The target was von Willebrand factor A domain-containing protein 3B-like, from Hydra vulgaris.

Target sequence: RKLFGIIEGRSICIILDINPDDKQALAYFIKCLISLLKQQLVYVEKFNFIRAASEIITWQPHCVTVTPESVSNAVSWIMDLDLDVKNKSSTVLECLFYAINDTS

Starting minibinder sequence: MLILTASVDGQQITLISPAFDPEEAFKFAEDLLDELEKEVKDSDYSKKQKKKLEDVLKQMRKSLKEDKKEYKEEEKKKKGKGKKN

Predicted starting complex, target first:
Amino acid sequence: RKLFGIIEGRSICIILDINPDDKQALAYFIKCLISLLKQQLVYVEKFNFIRAASEIITWQPHCVTVTPESVSNAVSWIMDLDLDVKNKSSTVLECLFYAINDTS
Amino acid sequence: MLILTASVDGQQITLISPAFDPEEAFKFAEDLLDELEKEVKDSDYSKKQKKKLEDVLKQMRKSLKEDKKEYKEEEKKKKGKGKKN
Repeated sequence: RKLFGIIEGRSICIILDINPDDKQALAYFIKCLISLLKQQLVYVEKFNFIRAASEIITWQPHCVTVTPESVSNAVSWIMDLDLDVKNKSSTVLECLFYAINDTS
Repeated sequence: MLILTASVDGQQITLISPAFDPEEAFKFAEDLLDELEKEVKDSDYSKKQKKKLEDVLKQMRKSLKEDKKEYKEEEKKKKGKGKKN
């Protein structure tokens, strides 16, 4: 169930602060994330993903236009996510800073 | 799934964290926001950058409060429907 509203803006940057315990938990999260993506992108013009792993990992350098091709590419990127055995919580701030400075 | 949102210059920033238990997720998010707020204050970012980051964190804390309120209201509805029969 949605606990938050649908995006009103034209551009969304999604920061993934994920640290799953095992591959099964990661697979479940990936399934949920893909479902959310399909639900949310109907309202969005541009998007990006940034993962707060042991270091910041971006899908694209800046938000890109929502198209069937970019969505397919993002889904592939999400499906290739793997466990970060050295994950540290400190990279979330760097992800926020990166996202704030992304002018689309 | 725990989702916190903020908006900056017409761009929405969405932080997504996997969470299985709502109470644990809320506590984790509160601790994370507290930690991030401290990191911003202790950082070498400029005044302008810190102000933007603090605004984002404030919006995310408001988002968390709203999520908690909705969760508690839903729990009350479930207990009211759970019957006292």

Every structure here was computed rather than measured, and every verdict on binding is a prediction drawn from scoring a modelled interface.

The first design made the edits E35→M and E39→L in the binder's first helix, where both glutamates grazed the target: E35 at S89, and E39 at S90 and L93. The modelled interface improved, and this became the running best. L39 rested against target S89 and S90, while M35 still only brushed S89. Uncharged, hydrophobic side chains probably suited this helical surface better, though neither edit was tested alone.

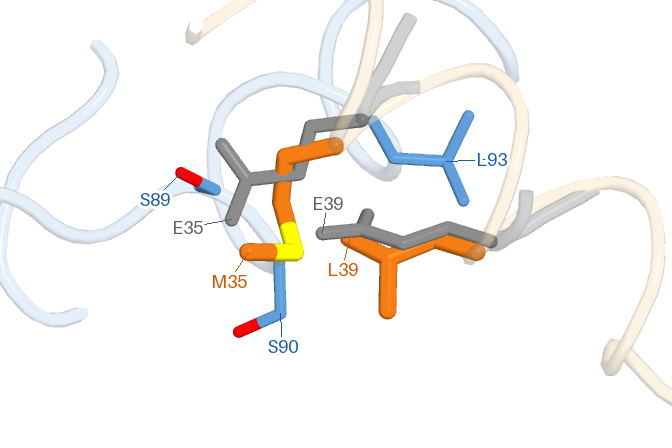
E35→M and E39→L with target S89, S90 and L93; old side chains are gray, new ones orange and target residues blue. Dashes in these pictures mark polar contacts in a single prediction; a bond that most other predictions lack is treated as absent in the text.

Next came F28→M in the first helix and M60→E in the second. F28 had skimmed target D17, and M60 had leaned on target L96. The design ranked far worse, and the model could not place it reliably. A charge beside a leucine may have been costly, as may the loss of the aromatic ring.

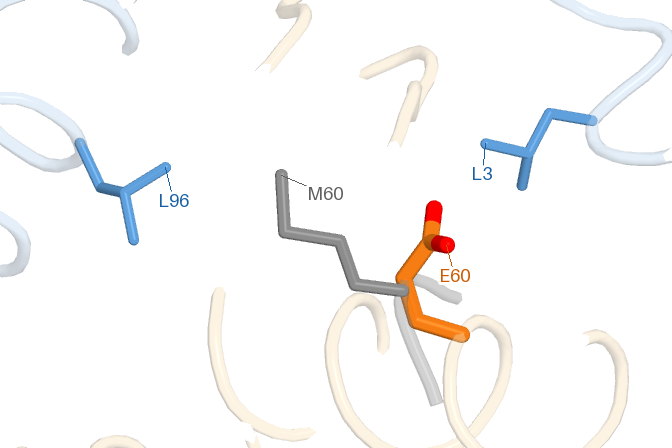
M60→E with target L3 and L96.

I13→A and L15→R changed the binder's second strand, which paired with a target strand. I13 had contacted target A99 and I100, and L15 target I15. Predicted affinity fell sharply, and no dependable binding arrangement emerged. Shortening one hydrophobic side chain and charging another plausibly disrupted the packing beside the paired strands.

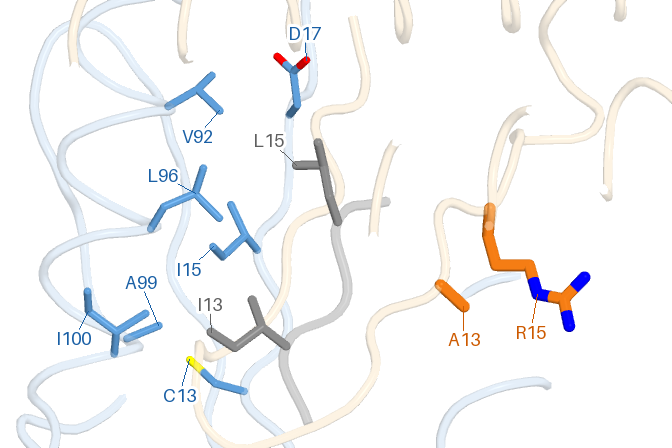
Overlay of I13→A and L15→R with target I15, V92, A99 and I100.

The edits V40→Y and Q49→Y put a tyrosine in each binder helix, replacing residues that touched target L93 and F97, respectively. The result was inferior by the score. Y40 kept the L93 contact, while Y49 reached target F97, I100 and N101 and hydrogen-bonded to N101. Elsewhere some contacts vanished, including binder L53 with target F97, so the rings may have displaced their neighbours.

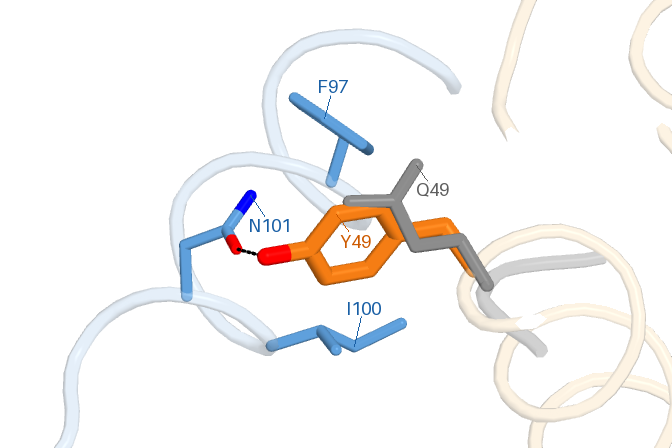
Q49→Y with target F97, I100 and N101.

Q12→A and I13→A trimmed adjacent strand residues. Binder Q12 had formed backbone hydrogen bonds with target S11 and C13 and touched I12, while binder I13 met target A99 and I100. By the model, this design was less likely to bind. A12 preserved the glutamine's contacts, but A13 only grazed target C13, L96 and A99, making lost packing at position 13 the likelier cause.

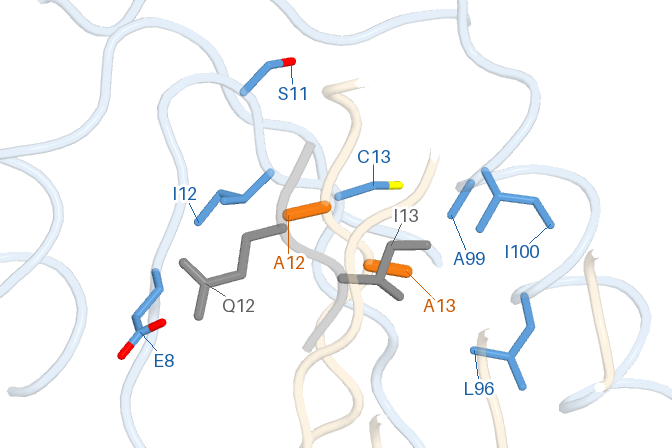
Q12→A and I13→A with target S11, I12, C13, A99 and I100.

The single edit Q11→K replaced a glutamine on the same strand that lay against target S11. Predicted affinity rose, and K11 joined M35 and L39 in the running best. The lysine kept the S11 contact and hydrogen-bonded to the backbone of target A99, I100 and D102. Carbonyl oxygens are left exposed where a helix ends, which probably made this a good site for a long, positive side chain.

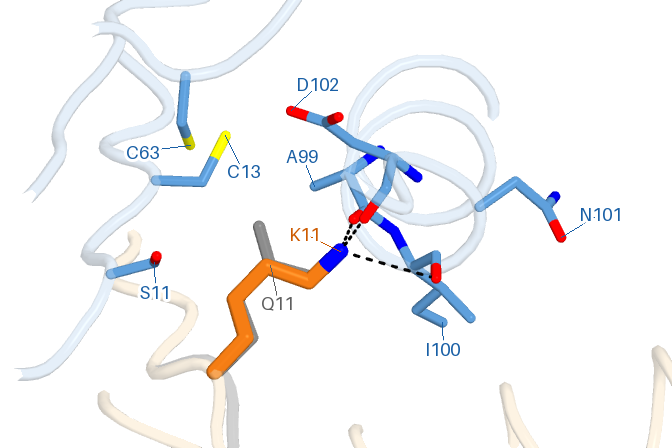
Q11→K with target S11, A99, I100 and D102.

In the binder's second helix, Q49→I was paired with L53→Y. Q49 had touched target F97, and L53 had nestled among target L93, L96, F97 and I100. The modelled interface deteriorated greatly. I49 made no consistent contact; Y53 retained F97 and I100 and hydrogen-bonded to target N101, but lost both leucines. The polar bond apparently could not repay the lost hydrophobic fit.

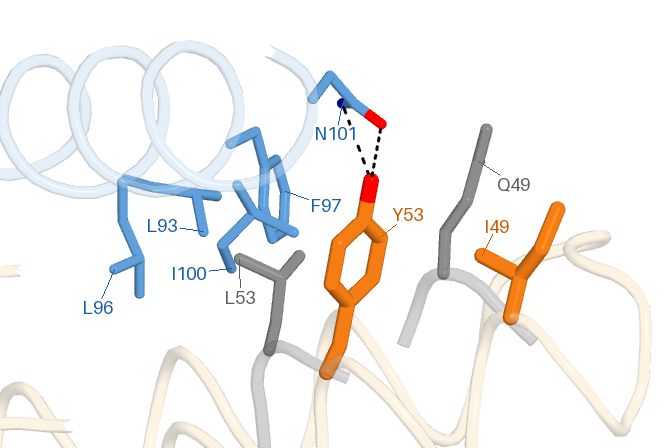
Q49→I and L53→Y with target L93, L96, F97, I100 and N101.

I13→W enlarged the strand residue that sat against target A99 and I100. This design was far inferior by the score. The binder adopted a different pose, with W13 touching I100 but no longer A99. The space that held isoleucine was probably too tight for an indole ring.

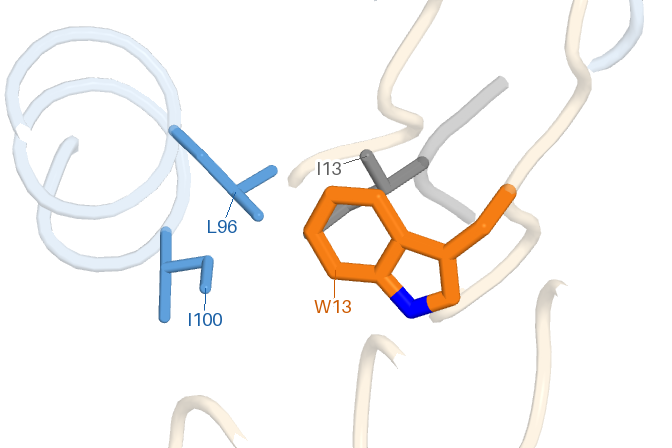
Overlay of I13→W with target L96 and I100.

L15→D exchanged the binder leucine beside target I15 for aspartate. The model rated binding far less likely and found no trustworthy placement. Burying a carboxylate among hydrophobic residues is costly, and together with the earlier arginine design, this suggested that position 15 tolerated charge poorly.

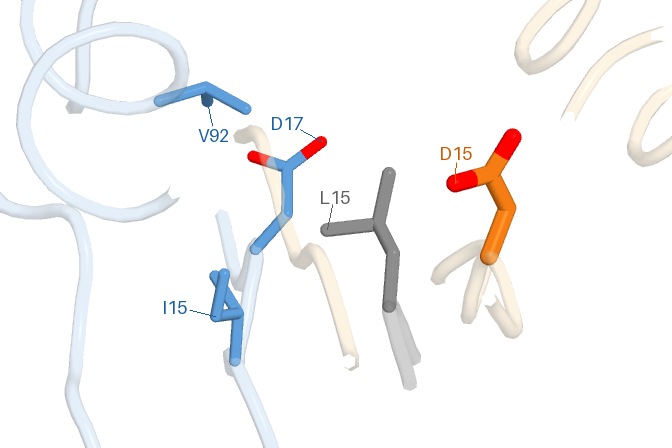
Overlay of L15→D with target I15, D17 and V92.

At the end of that strand, S17→N replaced a serine in light contact with target D17 and F29. The design ranked worse. N17 hydrogen-bonded to both the backbone and side chain of D17, while binder M1 lost its contact with target L33. These changes did not clearly explain the result.

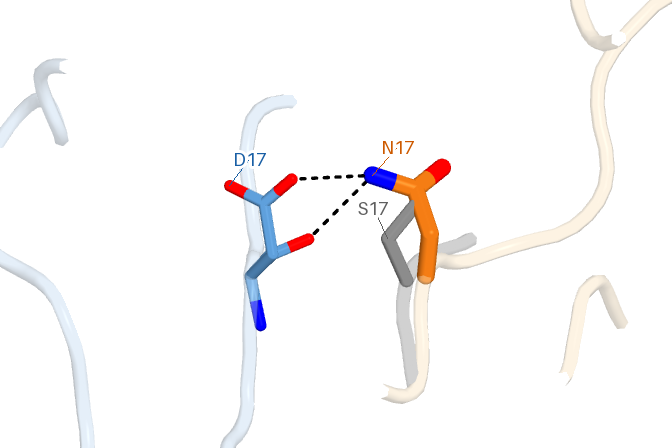
S17→N with target D17.

K11→R and Q12→L followed. Binder K11 had touched target S11 and bonded to the backbone of A99, I100 and D102, while Q12 paired with the target strand. Predicted affinity was essentially unchanged, and neither edit was kept. R11 retained the lysine's hydrogen bonds, though not its S11 contact, and L12 maintained the pairing. Preserving those bonds was probably what mattered.

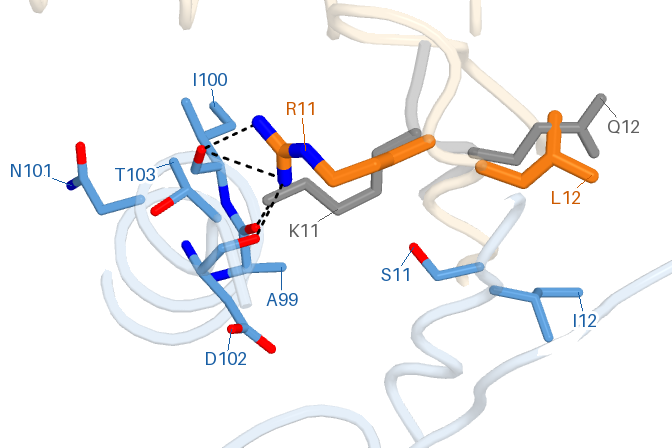
K11→R and Q12→L with target S11, I12, A99, I100 and D102.

Two binder loops received P18→M and Y45→I. P18 had contacted target I18, L26 and F29, and Y45 had covered target L93 and F97. The modelled interface deteriorated. M18 traded L26 for target P20 and A25, and I45 kept only F97. Losing either proline's rigidity or tyrosine's broad face could have been responsible.

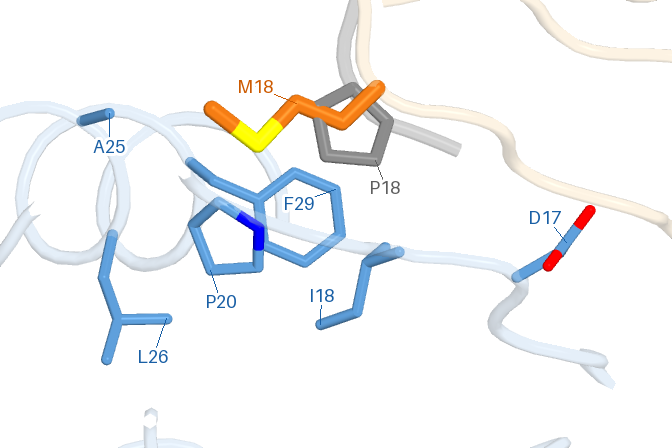
P18→M with target I18, P20, A25, L26 and F29.

Another design combined Q12→I, at the residue paired with target S11 and C13, and S17→H, at the serine skirting target D17 and F29. It ranked level with the running best, which stayed in place. Binder I12 held the pairing, and H17 bonded to D17 as asparagine had. Extra bonds to this aspartate thus seemed to offer little.

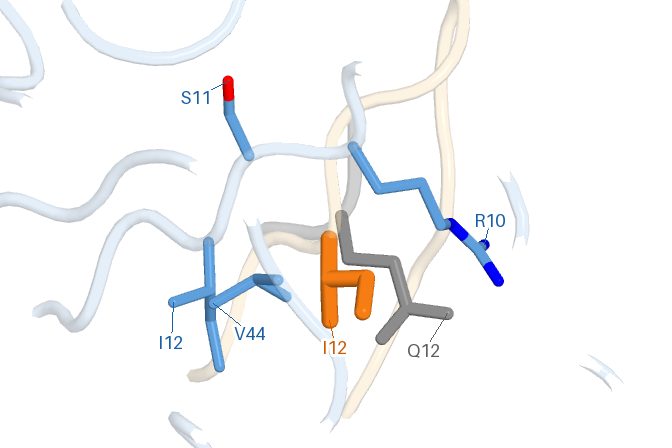
Q12→I with target R10, S11, I12 and V44.

Q12→W and I13→T altered the strand-pairing glutamine and the isoleucine that met target A99 and I100. Predicted affinity fell steeply. The binder shifted: W12 left its strand partners for target L96 and I100, and T13 had no lasting contact. Tryptophan may have claimed the hydrophobic patch that the smaller, more polar threonine could not hold.

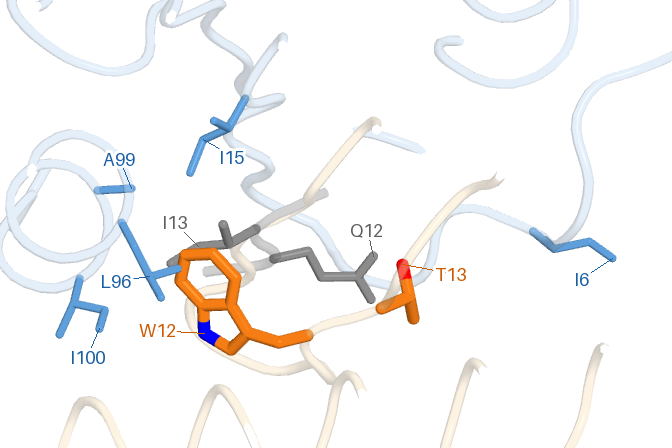
Overlay of Q12→W and I13→T with target L96, A99 and I100.

L57→F, in the second helix, replaced a leucine that just reached target L96. The design was comparable by the score and was not carried forward. F57 only brushed target L93 and L96, and binder M60 lost its contact with L96, so the ring likely added little net packing.

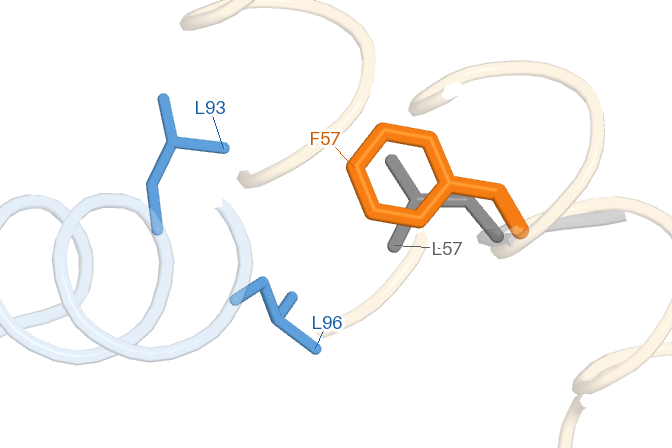
L57→F with target L93 and L96.

F20→E changed a loop residue lying against target D21 and A25, and Q49→T shortened the helix residue beside target F97. The pair ranked better and entered the running best. E20 merely grazed A25, T49 still contacted F97, and binder I3 gained target L3, although the second helix lost some contacts. The contacts gave no clear explanation, and neither edit could be credited separately.

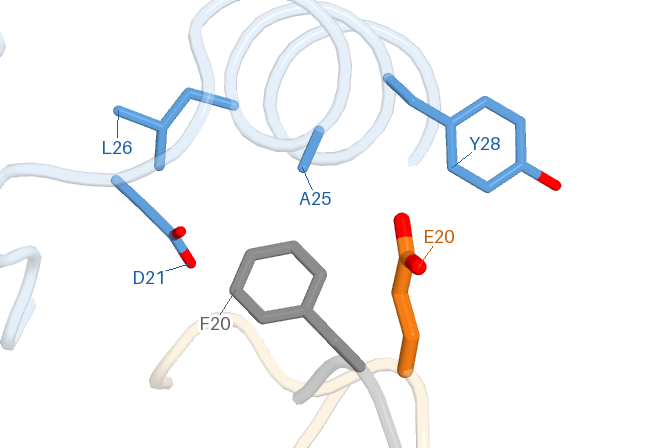
F20→E with target D21, A25, L26 and Y28.

E66→K reversed the charge of a second-helix residue with no persistent target contact. The modelled interface held about steady, and the edit was set aside. K66 also lacked a stable partner, presumably because it lay outside the interface.

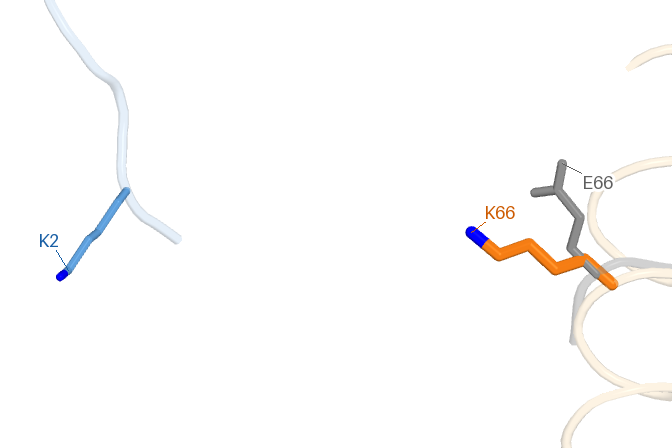
E66→K with target K2.

The overall best design carried Q11→K, F20→E, E35→M, E39→L and Q49→T. It ranked far better than the start, with a confidently predicted interface.

Final sequence: MLILTASVDGKQITLISPAEDPEEAFKFAEDLLDMLEKLVKDSDYSKKTKKKLEDVLKQMRKSLKEDKKEYKEEEKKKKGKGKKN

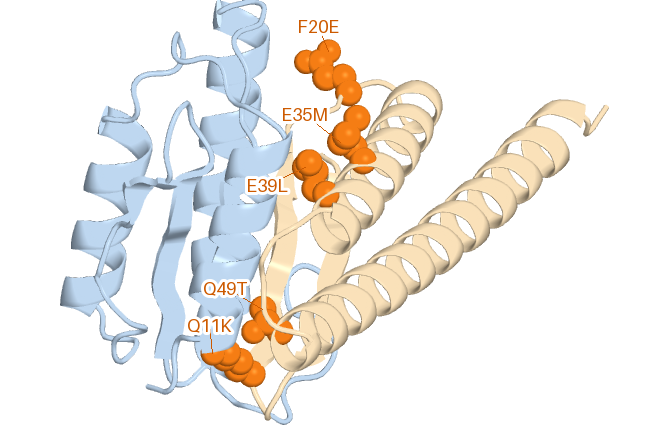
The final complex, with the target pale blue, the binder pale orange and side chains that differ from the start as orange spheres.

For this target, the predictions favored a binder strand whose positions 12, 14 and 16 paired through the backbone with target S11, C13, I15 and D17. Along it, they favored lysine or arginine at 11 to reach the end of the target helix, and medium-sized hydrophobic residues at 13 and 15, namely isoleucine and leucine. Position 12 accepted glutamine, leucine or isoleucine.

Around that strand, the best-ranked design was largely hydrophobic. Binder M1, I16 and P18 gathered around target F29, while M35, L36, L39, V40, Y45 and L53 covered the target helix from S89 to I100. Glutamate at 20 and threonine at 49 were favored as a pair.

The predictions disfavored tryptophan at binder position 13, aspartate at 15 and asparagine at 17. On the weaker evidence of paired edits, they also argued against small residues at 13, arginine at 15, glutamate at 60, tyrosine at 40, 49 or 53, and replacing P18 and Y45. Added hydrogen bonds alone did not ensure higher predicted affinity; the favored designs kept both the strand pairing and the snug hydrophobic packing beside it.